The target was a DUF1987 domain-containing protein from Bacteroidota.

Target sequence: MSDLKTSEKLVIEPTFTTPEIIFDPSNNRFFIGGNSYPENSLKFYSPVLAWLEQFVQRHTPRPEPLVLEVKLEYFNTSTAKVLLDLFRHFEALHEKGQPVQIRWVYLQEDTEMEDAGLDYQAAVKVPFELVPINDPEA

Starting nanobody (VHH), numbered sequentially along its chain: QVQLVESGGGLVQPGGSLRLSCVDSRSISSVYISNWYRQAPGKERELVAALNKRRRTYYADSVKGRFTISRDNAKNTVYLQMRDLKPEDTAVYYCNLLRPILDDDNPWGQGTQVTVSS

Here is the predicted structure of the unmutated complex.
Amino acid sequence: MSDLKTSEKLVIEPTFTTPEIIFDPSNNRFFIGGNSYPENSLKFYSPVLAWLEQFVQRHTPRPEPLVLEVKLEYFNTSTAKVLLDLFRHFEALHEKGQPVQIRWVYLQEDTEMEDAGLDYQAAVKVPFELVPINDPEA
Amino acid sequence: QVQLVESGGGLVQPGGSLRLSCVDSRSISSVYISNWYRQAPGKERELVAALNKRRRTYYADSVKGRFTISRDNAKNTVYLQMRDLKPEDTAVYYCNLLRPILDDDNPWGQGTQVTVSS
Repeated sequence: MSDLKTSEKLVIEPTFTTPEIIFDPSNNRFFIGGNSYPENSLKFYSPVLAWLEQFVQRHTPRPEPLVLEVKLEYFNTSTAKVLLDLFRHFEALHEKGQPVQIRWVYLQEDTEMEDAGLDYQAAVKVPFELVPINDPEA
Repeated sequence: QVQLVESGGGLVQPGGSLRLSCVDSRSISSVYISNWYRQAPGKERELVAALNKRRRTYYADSVKGRFTISRDNAKNTVYLQMRDLKPEDTAVYYCNLLRPILDDDNPWGQGTQVTVSS
């Protein structure tokens, strides 16, 4: 019974103002990307956080690292608070024995996004890698 | 106090043009995304145009080819140029300027009414 729920995935298609979210344990794919400035962040993120809470409760640790990739072009302050809460769920997985890494992917010229990544890196208790990339549309 | 003011709305016949302006009391040079939304009575607010700091644009399908978003940092102003206006464009138009991840003080203004009718 619990194995069926831990194999369920969460997929949210992107809009211009809300990110793509893929949490897919069966394929070991955890991804957030795009923009995040919903008018009602609680409404948008509540099902995401609820999914993560259930996933953490049911997850059986495995030796393969669980890697969360975050590739946001913009996010607002309410998203910033939610991201920290979201990262706390991945910390909880790590505390249960699951190897976890977070990858913060950002355009190398975007110093504000780099600074945000450094702040999260200092605040979270799991490996947190800053990954600068070139602008694919330059 | 941060203040954001939309202006340039009015009554116009179908096929007409208007240019909306959005002026912020703070500098807009740090704005990541400039947005224009609209809200018709009894409907949800919808994003109609956006411009990021790298000058890439978004337009809703209903306004593509008719609306143009732009900004002038020297005048501290974001514009929405609307052409070939249709009755369906009747709404209150709001701008919303998004800054980096600081304490989020990205207020909504009172908006500016656009009415398209013969």

All structures and binding effects described here were predicted by computation, and none was measured.

The model said that alanine in place of the binder's Ser29 left the interface about as strong as before. Neither side chain kept a lasting contact with the target from this CDR1 position. The starting design remained the running best.

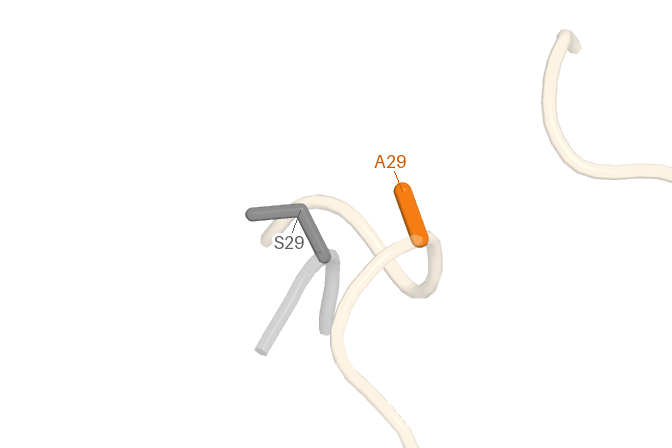
Alanine (orange) in place of Ser29 (gray), with no target residue (blue in the other close-ups) near enough to draw. Each close-up shows one of several predicted models, with close polar atoms joined by dashes; some don't hold up in repeat predictions, and the text doesn't count them.

The variant with histidine in place of Arg56, in CDR2, showed essentially unchanged predicted binding. A salt bridge to the target's Glu137 became a hydrogen bond to the same residue, suggesting that a full positive charge was unnecessary here. Arginine stayed.

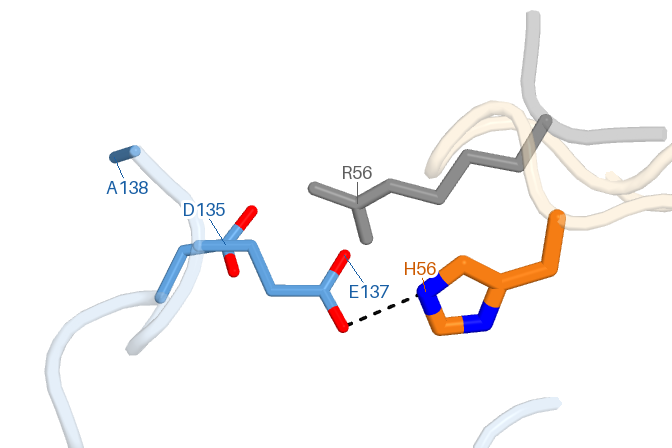
Histidine in place of Arg56, with target Asp135, Glu137 and Ala138.

The binder bearing phenylalanine in place of Leu98 was predicted to engage the target less tightly than the running best did. Both CDR3 side chains rested against the target's Tyr37 and Tyr74, so the contacts alone did not explain the loss. The larger, rigid ring may have fitted those tyrosines less well.

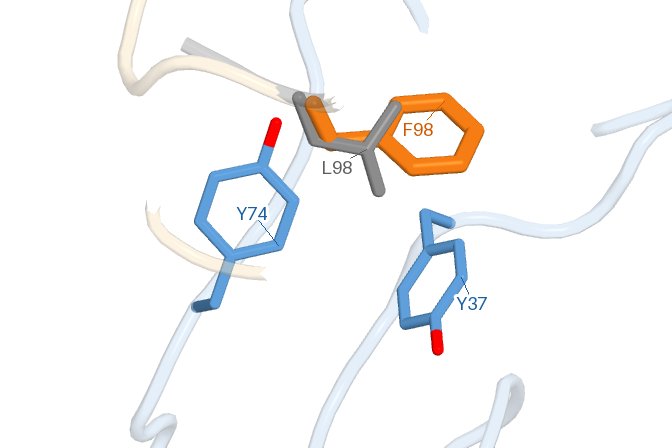
Phenylalanine in place of Leu98, with target Tyr37 and Tyr74.

In the model, valine in place of Ile101 left the strength of the interface about the same. Isoleucine at this CDR3 position lay against the target's Phe75 and Asn76, whereas the shorter valine reached only Phe75. The Asn76 contact apparently mattered little, and the mutation was not kept.

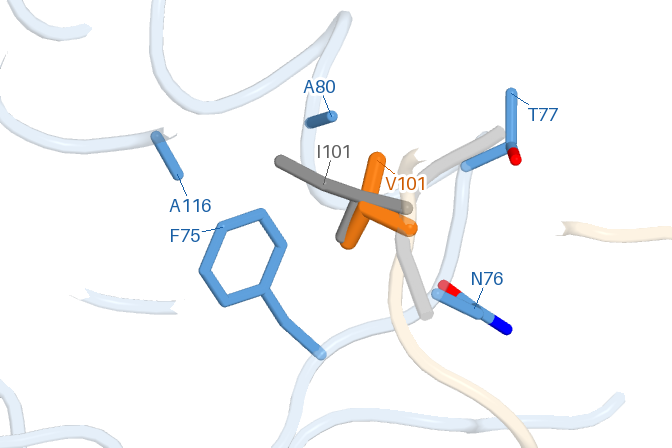
Valine in place of Ile101, with target residues including Phe75 and Asn76.

The variant with phenylalanine in place of the binder's Asn35 showed far poorer predicted binding. This CDR1 asparagine had both leaned on the target's Tyr37 and hydrogen-bonded to it. With phenylalanine, the binder could not be placed reliably, so there were no new contacts to interpret, though the ring could not have supplied the amide's hydrogen bond.

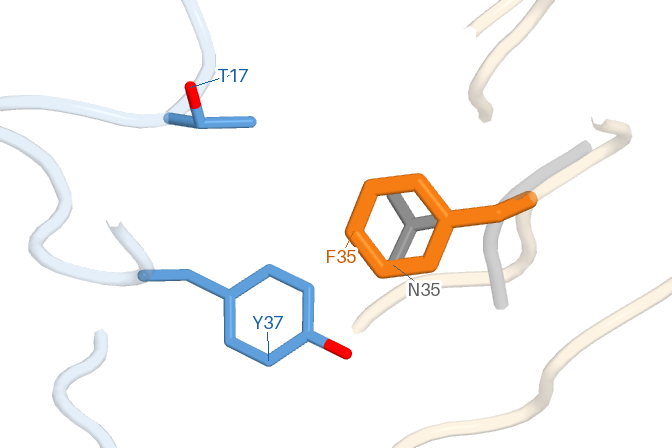
Phenylalanine in place of the binder's Asn35, with target Thr17 and Tyr37.

The binder bearing arginine in place of Asn35 was predicted to engage the target far less tightly than the running best did. Again the modelled complex was uncertain. Arginine can donate hydrogen bonds but is long and charged, which suggested that the site beside the target's Tyr37 needed a compact polar group.

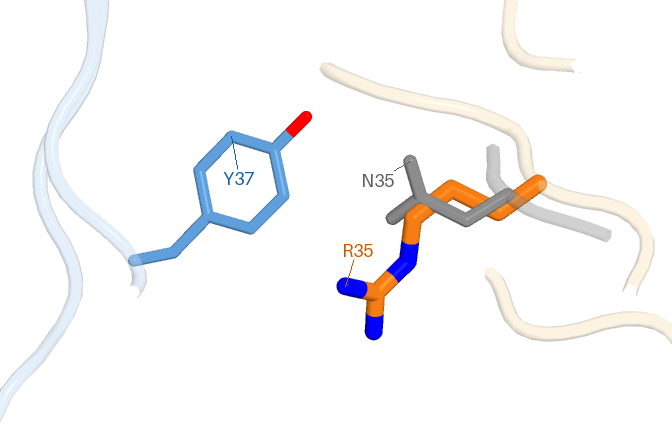
Arginine in place of the binder's Asn35, with target Tyr37.

The model said that isoleucine in place of Leu98 greatly weakened the interface. Leucine had nestled against the target's Tyr37 and Tyr74, while its isomer gave no dependable binding arrangement. Isoleucine is similarly hydrophobic but branches nearer the backbone. Together with the phenylalanine result at this position, that pointed to a requirement for shape.

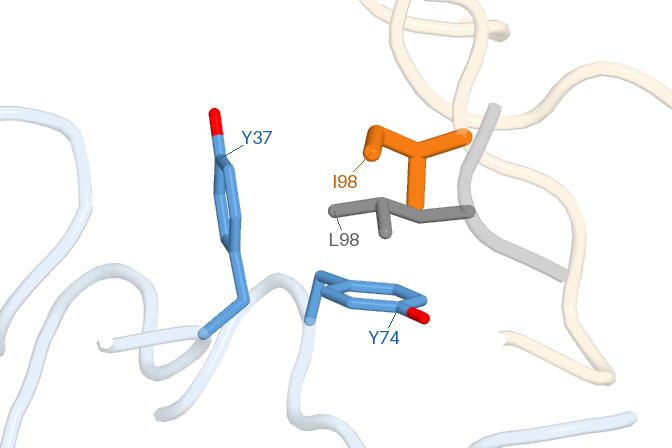
Isoleucine in place of Leu98, with target Tyr37 and Tyr74.

The variant with aspartate in place of Ile101 showed little change in computed binding. The packing against the target's Phe75 and Asn76 disappeared, and the carboxylate found no consistent partner. As with valine, this implied that the side chain contributed little despite lying at the interface. The starting design was still the running best.

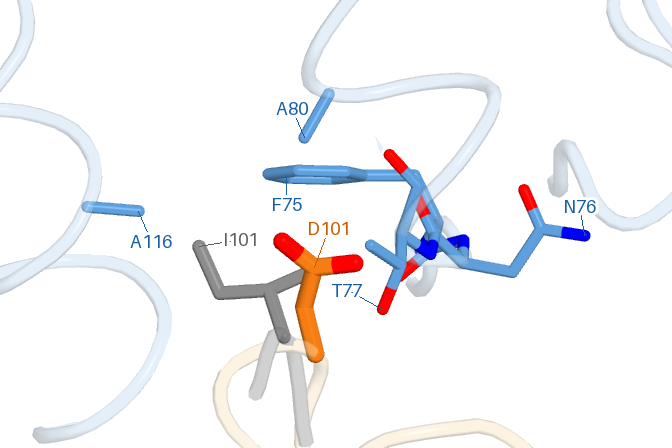
Aspartate in place of Ile101, with target residues including Phe75, Asn76 and Thr77.

The binder bearing arginine in place of Tyr32, in CDR1, was predicted to engage the target more tightly than the running best did. Tyrosine had rested on the target's Tyr74 and hydrogen-bonded to its Asp110. Arginine kept that packing, formed salt bridges with the target's Asp110 and Glu112, and hydrogen-bonded to the backbone of its Glu73. The binder's Ile101 also gained contact with target Glu112 and Met113. Arginine probably suited this acidic patch because its long stem could lie along the ring while its charged tip reached the carboxylates. The mutation was carried forward.

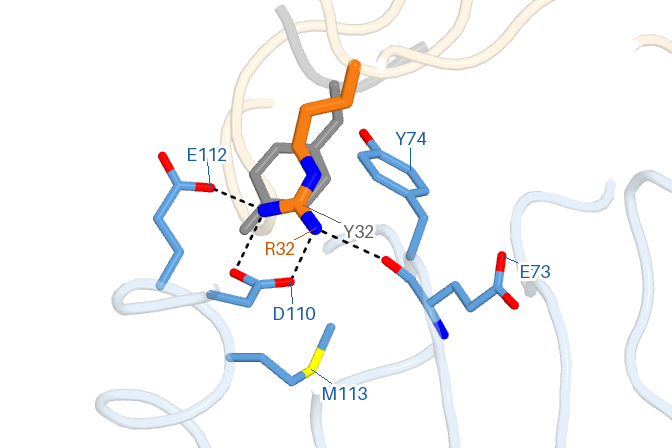
Arginine in place of Tyr32, with target Glu73, Tyr74, Asp110, Glu112 and Met113.

According to the model, glycine in place of Leu102 strengthened the interface. This CDR3 leucine had sat against the target's Phe75, whereas glycine only grazed its Thr77, so the contacts did not account for the gain. Less bulk or a freer backbone may have let the loop settle more comfortably. Gly102 joined Arg32 in the running best.

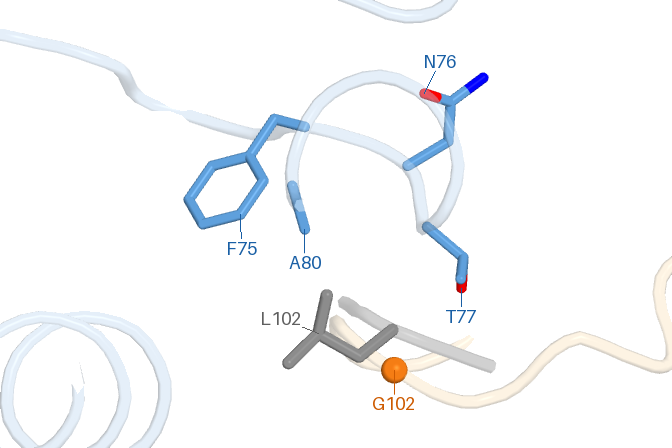
Glycine in place of Leu102, with target Phe75, Asn76, Thr77 and Ala80.

The variant with asparagine in place of Asp104, also in CDR3, showed about the same predicted binding. Aspartate had pressed against the target's Thr77, and the neutral amide merely brushed it. Neither the charge nor the closer contact seemed important, and aspartate stayed.

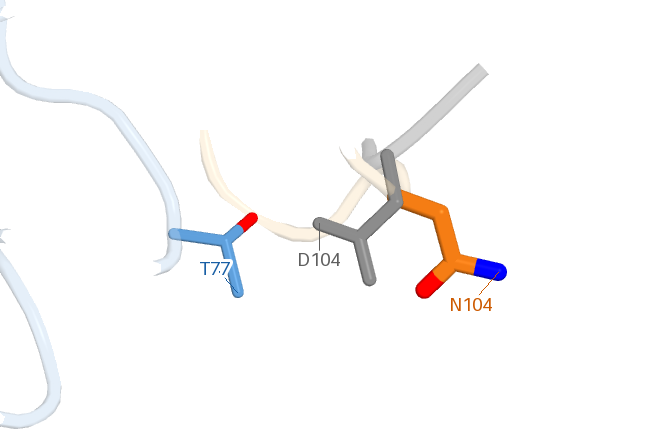
Asparagine in place of Asp104, with target Thr77.

The binder bearing glutamine in place of Ile33 was predicted to hold the target far less tightly than the running best did. This CDR1 isoleucine had packed against the target's Tyr37 and Tyr74. Glutamine left Tyr74, lay against target Phe16 and Tyr37, and hydrogen-bonded to the latter. Elsewhere, the binder's Arg99 lost its backbone hydrogen bond to target Tyr74, and its Arg54 lost contact with target Leu107. The new polar contact apparently could not make up for hydrophobic packing that helped seat the neighbouring loops.

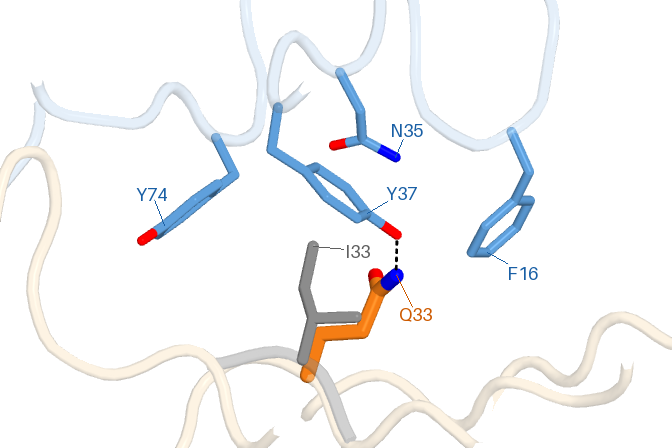
Glutamine in place of Ile33, with the target's Phe16, Asn35, Tyr37 and Tyr74.

The model said that isoleucine in place of the binder's Asn35 weakened the interface severely. Isoleucine still touched the target's Tyr37, but the hydrogen bond was gone. Taken with phenylalanine and arginine, this suggested that the position depended on a precisely placed hydrogen bond from a small side chain.

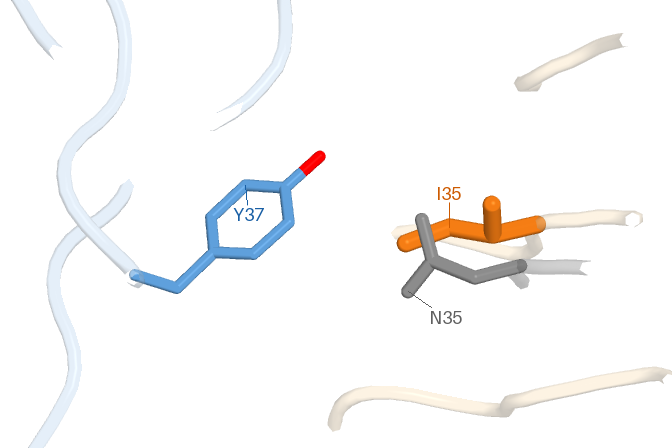
Isoleucine in place of the binder's Asn35, with target Tyr37.

The variant with serine in place of Asp104 showed largely unchanged modelled binding. Serine preserved the contact with the target's Thr77. The binder's framework Trp108 came to rest on target Glu39, while its Arg54 parted from target Leu107. Position 104 again appeared tolerant of small polar residues, and the mutation was not kept.

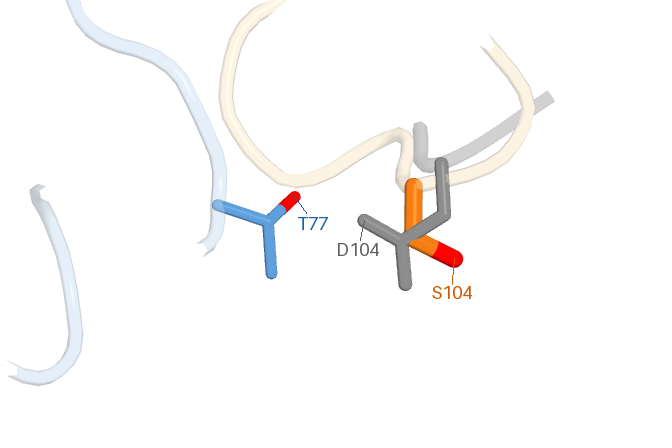
Serine in place of Asp104, with target Thr77.

The binder bearing threonine in place of Asn52, in CDR2, was predicted to engage the target more tightly than the running best did. Asparagine had only skimmed the target's Glu73, and threonine made similarly faint contact with its Phe16. Nearby, however, the binder's Arg56 gained a salt bridge to target Glu73. The benefit may therefore have been indirect, with threonine adjusting the loop or leaving room for that arginine. The mutation was carried forward.

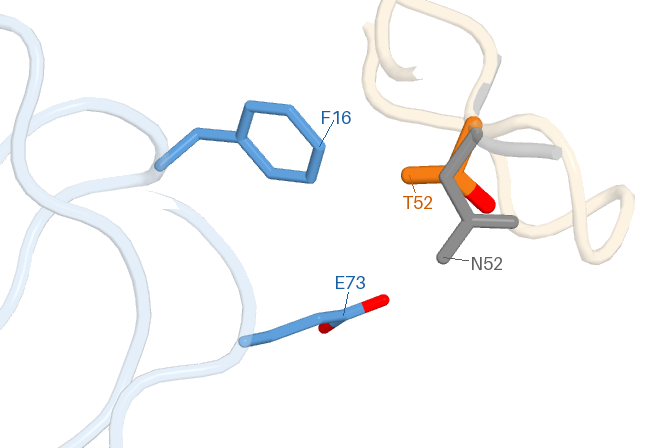
Threonine in place of Asn52, with target Phe16 and Glu73.

On this new background, the model said that histidine in place of Arg56 again left the interface about as strong. The salt bridge to the target's Glu73 gave way to packing and a hydrogen bond with its Glu137. Those contacts may have compensated, or the bridge may not have been the main reason Thr52 helped. Arginine stayed.

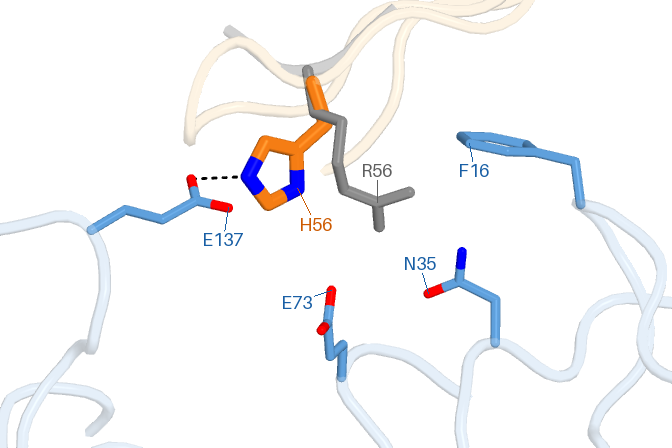
Histidine in place of Arg56, with the target's Phe16, Asn35, Glu73 and Glu137.

The best design overall carried arginine in place of Tyr32, threonine in place of Asn52 and glycine in place of Leu102. Its predicted binding was far better than that of the starting design, and its interface was modelled with confidence.

Final sequence: QVQLVESGGGLVQPGGSLRLSCVDSRSISSVRISNWYRQAPGKERELVAALTKRRRTYYADSVKGRFTISRDNAKNTVYLQMRDLKPEDTAVYYCNLLRPIGDDDNPWGQGTQVTVSS

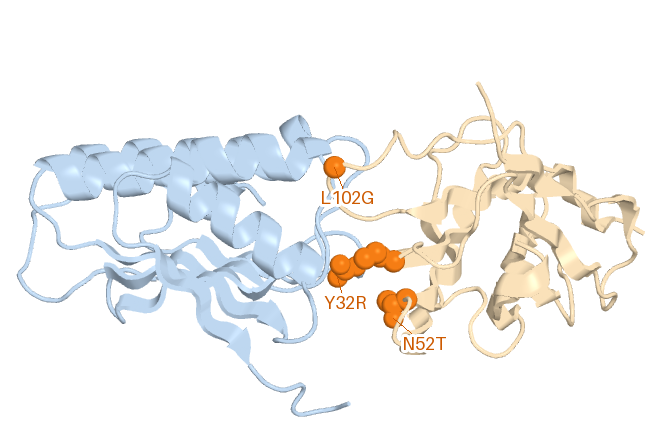
The whole final complex, with the target in pale blue, the binder in pale orange and the side chains that differ from the start as orange spheres.

Above all, the predictions favored a close fit to the target's Tyr37 and Tyr74. On the binder, that meant hydrophobic isoleucine at 33, the particular shape of leucine at 98, and a small hydrogen-bonding asparagine at 35, accompanied by the backbone hydrogen bond from Arg99. They also favored a long, positive side chain at 32, facing the target's Asp110 and Glu112, along with threonine at 52 and glycine at 102, both of which probably acted indirectly. The binder's Leu47, Ala50 and Tyr58 packed around target Phe16, and its Arg45 and Arg54 paired with target Glu39 and Asp135, respectively, although no variant tested their importance.

Binder positions 29, 56, 101 and 104 tolerated the mutations tried, without clear gain. The changes to avoid, according to the predictions, all faced the target's tyrosines: polar glutamine at 33, an aromatic or beta-branched residue at 98, and a bulky, charged or purely hydrophobic replacement at 35.